# Sequence variants of a minibinder against ribosomal RNA small subunit methyltransferase G

The starting design is a 71-residue helical minibinder that rests its first and third helices against ribosomal RNA small subunit methyltransferase G from Pseudomonadota. All structures and effects on binding described here come from computation, not experiment.

Target sequence: MNEAKLIKLQTNRLISGMEQLALPTENAPIIMAYLLLLQKWNKAYNMTSIDELGQMVTHHALDALAVANHYQGQRIIDVGTGGGIPGFILAIMFPEKHLVLLDAVGKKARFMRQVKRELGLVNTEIVHQRVENYFPEEKFDVVTSRAFSELNQFLQVTAHLGGIKCQYLAMKGPKTETLKSGLPFKQTALWEIKVPFLDVERKLYQFEKTHEN

Starting design: MLSEAEREKLREKYLRDVKIILRVLMGPERAARVHEAAKRYGDPRLKRLREAAYKFFTSGDPEPLLRVLAE

Predicted starting complex, target first:
Amino acid sequence: MNEAKLIKLQTNRLISGMEQLALPTENAPIIMAYLLLLQKWNKAYNMTSIDELGQMVTHHALDALAVANHYQGQRIIDVGTGGGIPGFILAIMFPEKHLVLLDAVGKKARFMRQVKRELGLVNTEIVHQRVENYFPEEKFDVVTSRAFSELNQFLQVTAHLGGIKCQYLAMKGPKTETLKSGLPFKQTALWEIKVPFLDVERKLYQFEKTHEN
Amino acid sequence: MLSEAEREKLREKYLRDVKIILRVLMGPERAARVHEAAKRYGDPRLKRLREAAYKFFTSGDPEPLLRVLAE
Repeated sequence: MNEAKLIKLQTNRLISGMEQLALPTENAPIIMAYLLLLQKWNKAYNMTSIDELGQMVTHHALDALAVANHYQGQRIIDVGTGGGIPGFILAIMFPEKHLVLLDAVGKKARFMRQVKRELGLVNTEIVHQRVENYFPEEKFDVVTSRAFSELNQFLQVTAHLGGIKCQYLAMKGPKTETLKSGLPFKQTALWEIKVPFLDVERKLYQFEKTHEN
Repeated sequence: MLSEAEREKLREKYLRDVKIILRVLMGPERAARVHEAAKRYGDPRLKRLREAAYKFFTSGDPEPLLRVLAE
């Protein structure tokens, strides 16, 4: 299959998936442009283990789109965002929201700056920093991540980023995880997430802080 | 009714969308030439250009795009 036919096929799969999620589809070409940039960089720098465009549509774009309507605030930080998932998908879908995409790895930050520049994503801010060393002047409405192998570690290293009303959202796989006692958080929701064309169980956990720091 | 500032923001969004869409479809050089020409379009023509680029991207039909460019 030549490149043009593959792009058309995968664009139509993305649109179909967005329709199944009851999402507007007008940004599908912009999302595809992002995935093509990610694929180009992945060939040179091994940015993600998923390097096939069709799998990027399901495992990156549709995975993030499946949870997009759960984000309730305006100032959002995506911690350990990597190549920008879910951060860039949210920024493309919600231009009125402000997305901070934080990663400690230099090549990830350089890639994300190119994406911001080429796609004109003025509602994004790229932060090359370890989360433990990042102290913004304003706290966030939403703290999210797909990056952490352990839920409790995510909450521990990000607790300083939000206040009592902050929505903490963790995108996780099929394994059920539980909140440790002693952390200043309470679980307020757990959703089973169905990602179009992806036969893998996904979970979205929501937490709120139990008291102000 | 859109304010002048809101109209200018929408116009900038359409110009950006067209450039991104056409870069994927026809490469950076042709996309840049269309983008530069489109800066001189009135708002209704620019909106139709964006819609035509989207239709080309999703359906493979270039005719709406060619029509807007030929106006």

On binder helix 1, I20, I21 and V24 cover a nonpolar patch formed by target P29, I30, A33, L36 and L119, while R16 reaches target G120 and R23 pairs with target E118. On helix 3, Y54, F57 and T58 lie over target T11, I15, E26, P29 and M32, and the backbone of S59 hydrogen-bonds to target K8. Each variant is made from the current lead, initially this design, and compared with it. Edits are always to the binder.

Variant 1. R16K/I20Y/F57Y alters residues touching target L119 and G120 (R16), I30 and L119 (I20), and T11, P29 and M32 (F57). As far as binding goes, the set is predicted to be detrimental. No reliable pose emerges, so new contacts are unknown. The tyrosines may fit poorly because each brings a hydroxyl to a largely nonpolar surface.

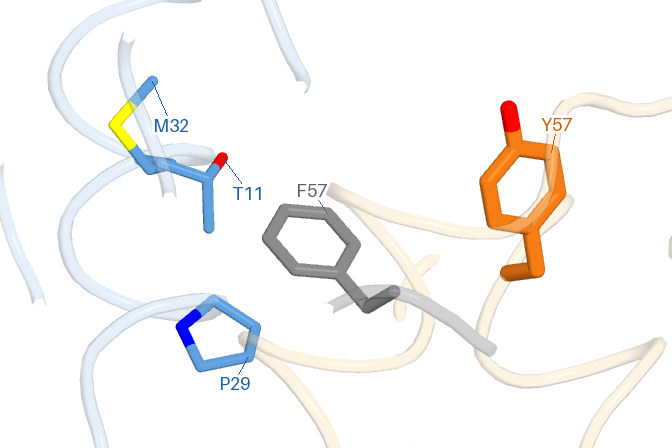
F57Y overlaid on the earlier pose near target T11, P29 and M32, with the old side chain gray, the new one orange and target residues blue. In every panel, a dashed line is a polar contact in that particular model; only those that persist from model to model count as bonds in the text.

Variant 2. R23E/R50L/F57Y changes the salt-bridge partner of target E118, a helix 3 arginine that grazes target E26, and the ring over target P29. Against the current lead, predicted binding is weaker. The placement is uncertain, but E23 could repel target E118, and the tyrosine at 57 is shared with variant 1.

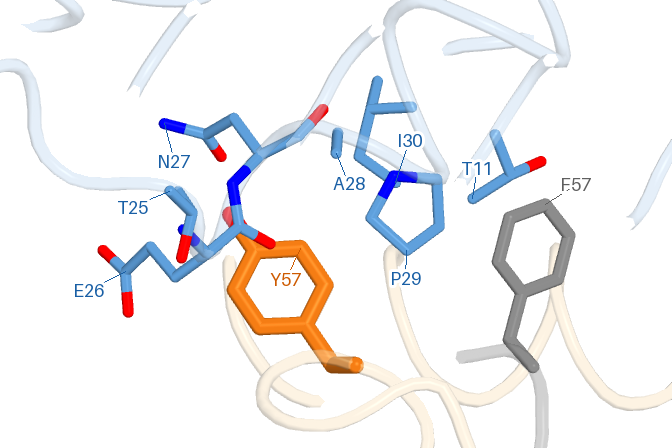
F57Y overlaid on the earlier pose near target T11, E26 and P29.

Variant 3. F57M/T58V edits neighbours on helix 3, where F57 contacts target T11, P29 and M32 and T58 contacts target I15. The pair improves predicted binding greatly and becomes the current lead. M57 retains P29 and M32, and the V58 backbone hydrogen-bonds to target N12. Binder D17 now meets target I30, and binder Y54 meets target I15. A flexible methionine may let the helices settle closer than a rigid ring allows, although the two edits cannot be separated.

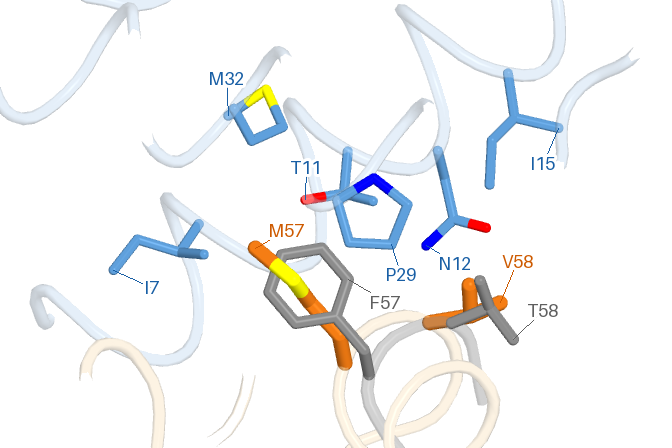
F57M/T58V beside target T11, N12, I15, P29 and M32.

Variant 4. R16I/I20V/M57L replaces R16, which hydrogen-bonds to the target G120 backbone, I20, which rests on target I30 and L119, and M57, over target P29 and M32. The modelled effect on binding is strongly detrimental, and no dependable pose is found. Isoleucine has no side-chain hydrogen-bond donor, valine shortens the reach at 20, and leucine adds a branch at 57. Any of these could contribute.

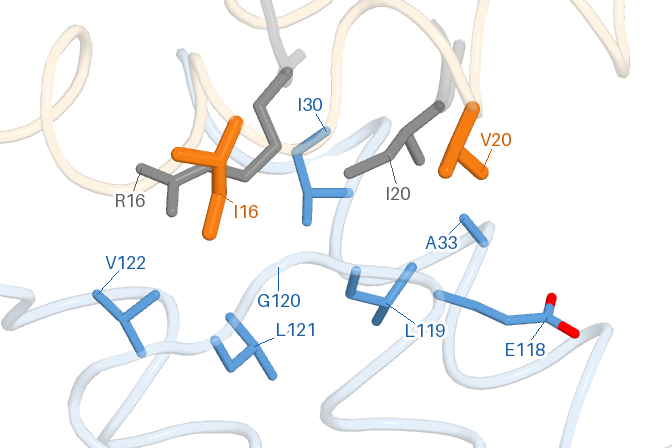
R16I and I20V overlaid on the earlier pose near target I30, L119 and G120.

Variant 5. G42S/Y54F/L66Y changes G42 in a loop and L66 on helix 4, neither in steady contact with the target, along with Y54, which hydrogen-bonds to target T25 and touches I15, E26 and P29. Compared with the current lead, predicted binding is stronger, and all three edits are carried forward. F54 keeps I15 and P29 without the hydrogen bonds, while binder M57 trades target M32 for T11. S42 and Y66 make no steady contact. The ring may sit better without a hydroxyl to accommodate, but the other edits could also help by influencing the binder's fold.

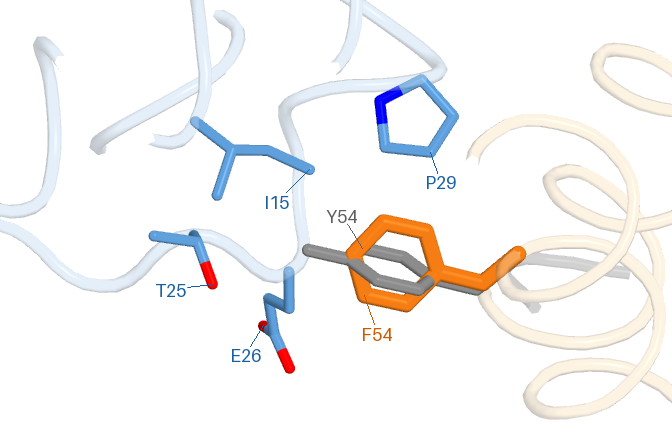
Y54F beside target I15, T25, E26 and P29.

Variant 6. D17A/I21F edits helix 1 where D17 touches target I30 and I21 touches target P29. The variant sharply reduces predicted binding. The pose shifts: F21 lies on target M32, A33 and L36, and A17 only skims the surface. Binder L10, K13 and Y14 find new contacts, but K13 loses a hydrogen bond to target N27, I20 leaves target I30 and V24 leaves target A33. The larger ring plausibly displaces the helix.

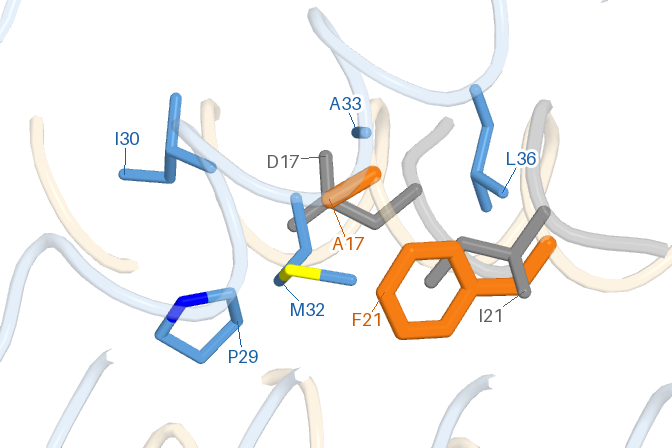
D17A/I21F near target P29, I30, M32, A33 and L36, with the old binder overlaid on the new pose.

Variant 7. V24L/F54Y enlarges the valine that contacts target I7, A33 and L36 and returns the hydroxyl to the ring on target I15 and P29. For binding, the pair is computed to be detrimental. Y54 regains its hydrogen bonds to target T25 but loses I15, L24 loses target I7, and binder M57 recovers target M32. Together with variant 5, this suggests that nonpolar fit at 54 matters more than those hydrogen bonds, though V24L may share the blame.

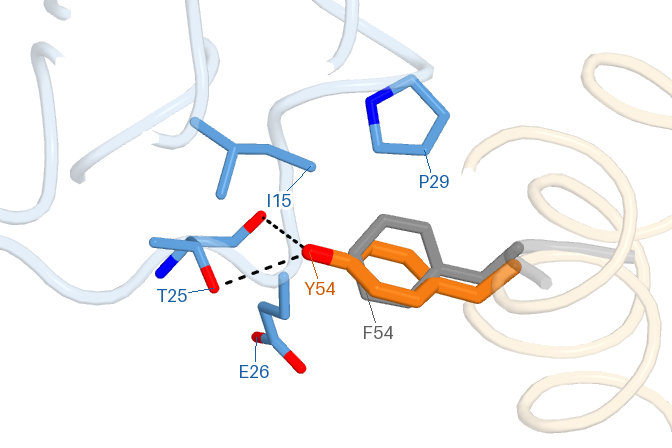
F54Y beside target I15, T25, E26 and P29.

Variant 8. I20V/R50Y/V58R alters I20, on target I30 and L119, R50, which now hydrogen-bonds to the target E26 backbone, and V58, whose backbone bonds to target N12. Relative to the current lead, predicted binding is much weaker, with no trustworthy pose. As in variant 4, valine may underfill position 20. Losing the arginine at 50 or adding a long, charged side chain at 58 could also matter.

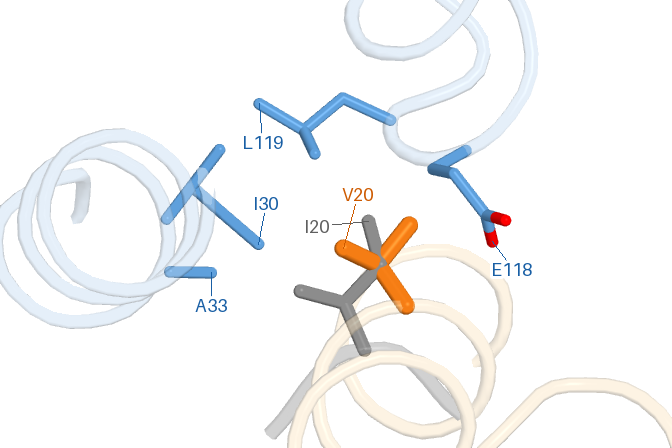
I20V beside target I30, A33, E118 and L119.

Variant 9. D17V/V24F/R50A replaces the residues facing target I30 (D17), I7, A33 and L36 (V24), and the E26 backbone (R50). The edits lower predicted binding substantially, and the binder cannot be placed with confidence. Alanine cannot supply the arginine's hydrogen bond, and phenylalanine may be too bulky for the site valine fills.

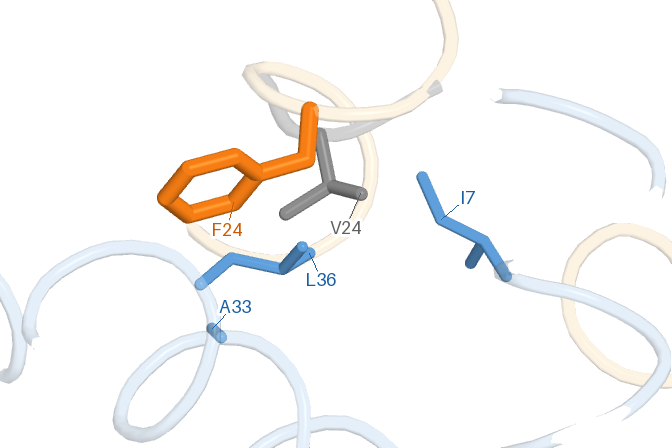
V24F overlaid on the earlier pose near target I7, A33 and L36.

Variant 10. I20K/I21L/F54L changes I20, against target I30 and L119, I21, against target P29, and F54, across target I15 and P29. In terms of binding, the set is expected to be highly detrimental. No clear pose results. A lysine charge between nonpolar side chains is a likely cost, and the leucines reshape the surface offered to P29.

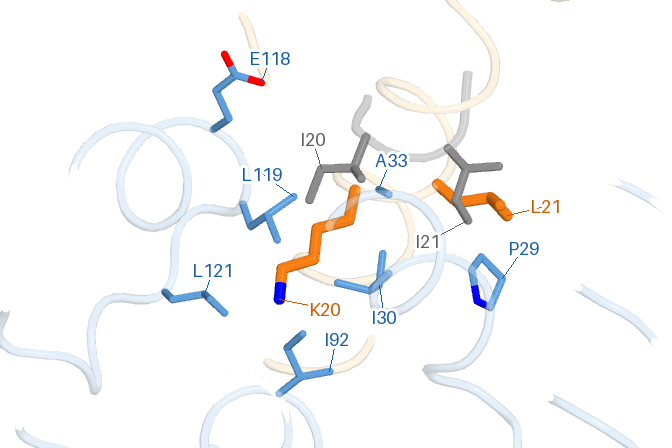
I20K and I21L overlaid on the earlier pose near target P29, I30 and L119.

Variant 11. K9R/D17Q/I21K edits helix 1 at K9, which has no steady target contact, D17, beside target I30, and I21, on target P29. Set against the current lead, modelled binding is far weaker, and the pose is unresolved. Lysine at 21 is the most obvious suspect, since a proline ring offers nothing to offset its charge.

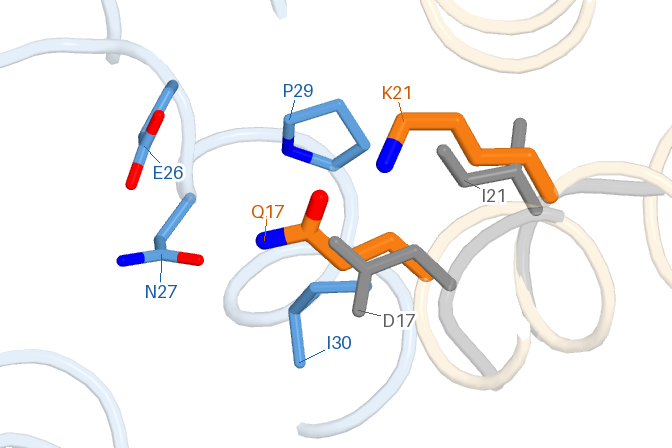
D17Q and I21K overlaid on the earlier pose near target E26, N27, P29 and I30.

Variant 12. I21V/M57Y alters residues that flank target P29, with M57 also touching target T11. This variant cuts predicted binding severely and yields no convincing pose. Valine may leave a gap on one side of the proline while tyrosine crowds the other.

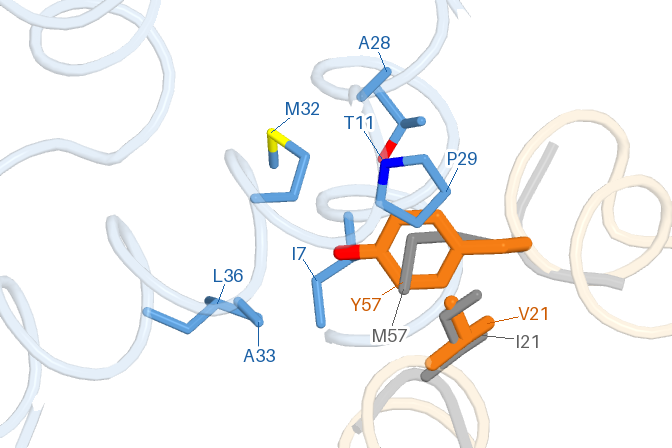
I21V/M57Y near target T11, P29 and M32.

Variant 13. K9M/R23K/M57V replaces K9, with no steady contact, R23, now only marginally touching target E118, and M57, on target T11 and P29. Where binding is concerned, the combination is predicted to be detrimental. K23 forms a salt bridge with target E118, V57 keeps T11 and P29, and M9 makes no steady contact. These contacts do not explain the decline.

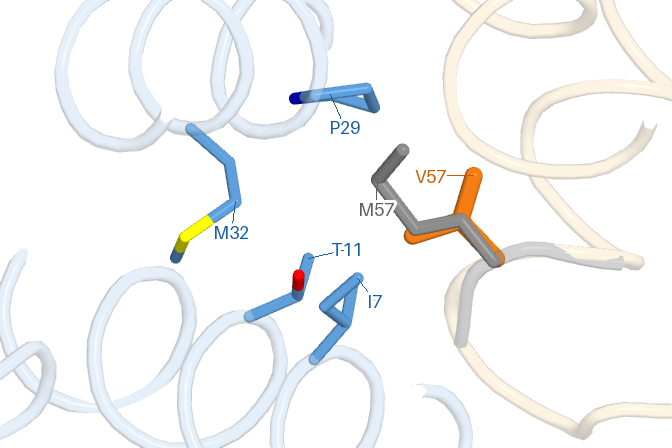
M57V beside target I7, T11, P29 and M32.

Variant 14. F54R/M57I changes the helix 3 residues over target P29, which also touch target I15 (F54) and T11 (M57). Next to the current lead, computed binding is much weaker, without a reliable pose. Arginine probably suits this nonpolar site poorly, and branched isoleucine may adapt less readily than methionine.

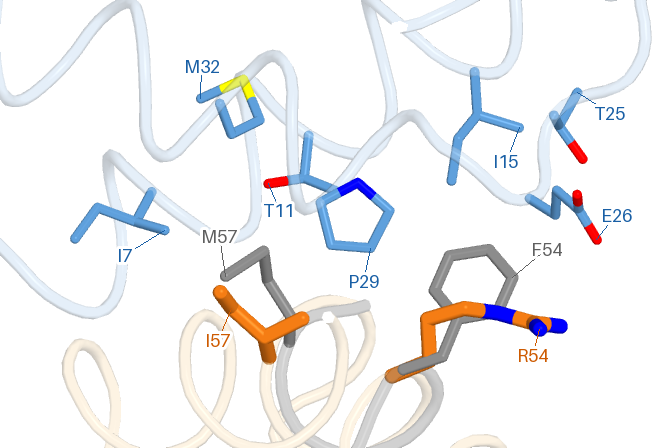
F54R/M57I overlaid on the earlier pose near target T11, I15 and P29.

Variant 15. R16S/I20A/F54V shortens the side chains contacting target G120 (R16), I30 and L119 (I20), and I15 and P29 (F54). The result is a large reduction in predicted binding. S16 hydrogen-bonds to the backbone of target L119 and G120, but A20 makes only glancing contact and V54 keeps P29 alone. Binder K13 and R50 lose their hydrogen bonds, M57 regains target M32, and R23 touches target E118 while nearing the like-charged target K40. Lost nonpolar contact probably outweighs the gains.

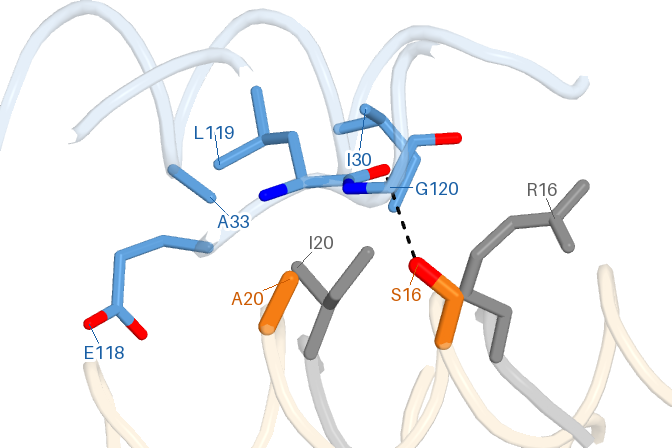
R16S and I20A beside target I30, A33, L119 and G120.

Variant 16. R23Y/M57F/G60Y edits R23, at the fringe of target E118, M57, on target T11 and P29, and loop residue G60, which brushes target K8. For binding, the set is predicted to be strongly detrimental, and no credible pose appears. The added rings may crowd the interface, and the loop may need glycine's flexibility.

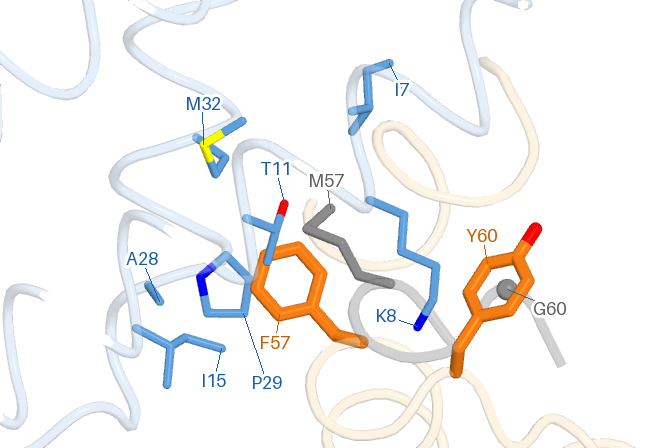
M57F and G60Y near target K8, T11, I15 and P29.

The best design overall is variant 5, carrying G42S/Y54F/F57M/T58V/L66Y. Its interface is modelled with confidence, and its predicted binding is far stronger than that of the starting design.

Final design: MLSEAEREKLREKYLRDVKIILRVLMGPERAARVHEAAKRYSDPRLKRLREAAFKFMVSGDPEPLYRVLAE

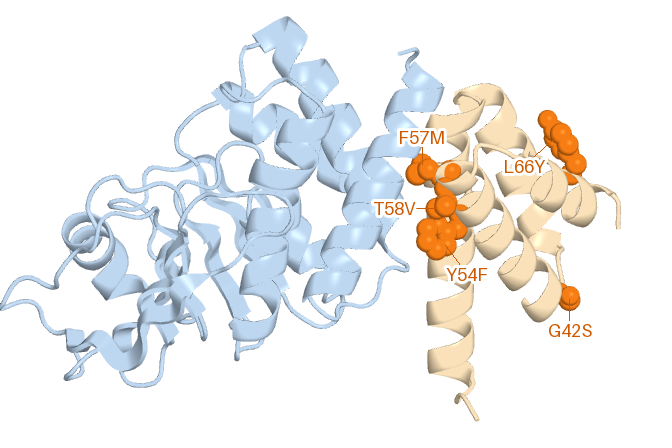
The final complex, with the target pale blue, the binder pale orange and side chains that differ from the start as orange spheres.

Because every variant combines edits, preferences at single positions remain inferences. The predictions favor a close-fitting nonpolar surface around target P29 and I30. On binder helix 1, this means isoleucine at 20 against target I30 and L119, isoleucine at 21 against target P29, and a compact valine at 24 against target I7, A33 and L36. On helix 3, it means phenylalanine at 54 across target I15 and P29, and flexible methionine at 57 over target T11 and P29, accompanied by valine at 58.

Around this core, the favored design keeps binder R16 on target G120 and D17 on target I30, with hydrogen bonds from K13 to target N27, from R50 to the target E26 backbone, and from the backbones of V58 and S59 to target N12 and K8. The predictions argue against charges at 20, 21 or 54, smaller side chains at those positions, added bulk at 21 or 24, aromatic or branched residues at 57, and giving up nonpolar fit for an extra hydrogen bond.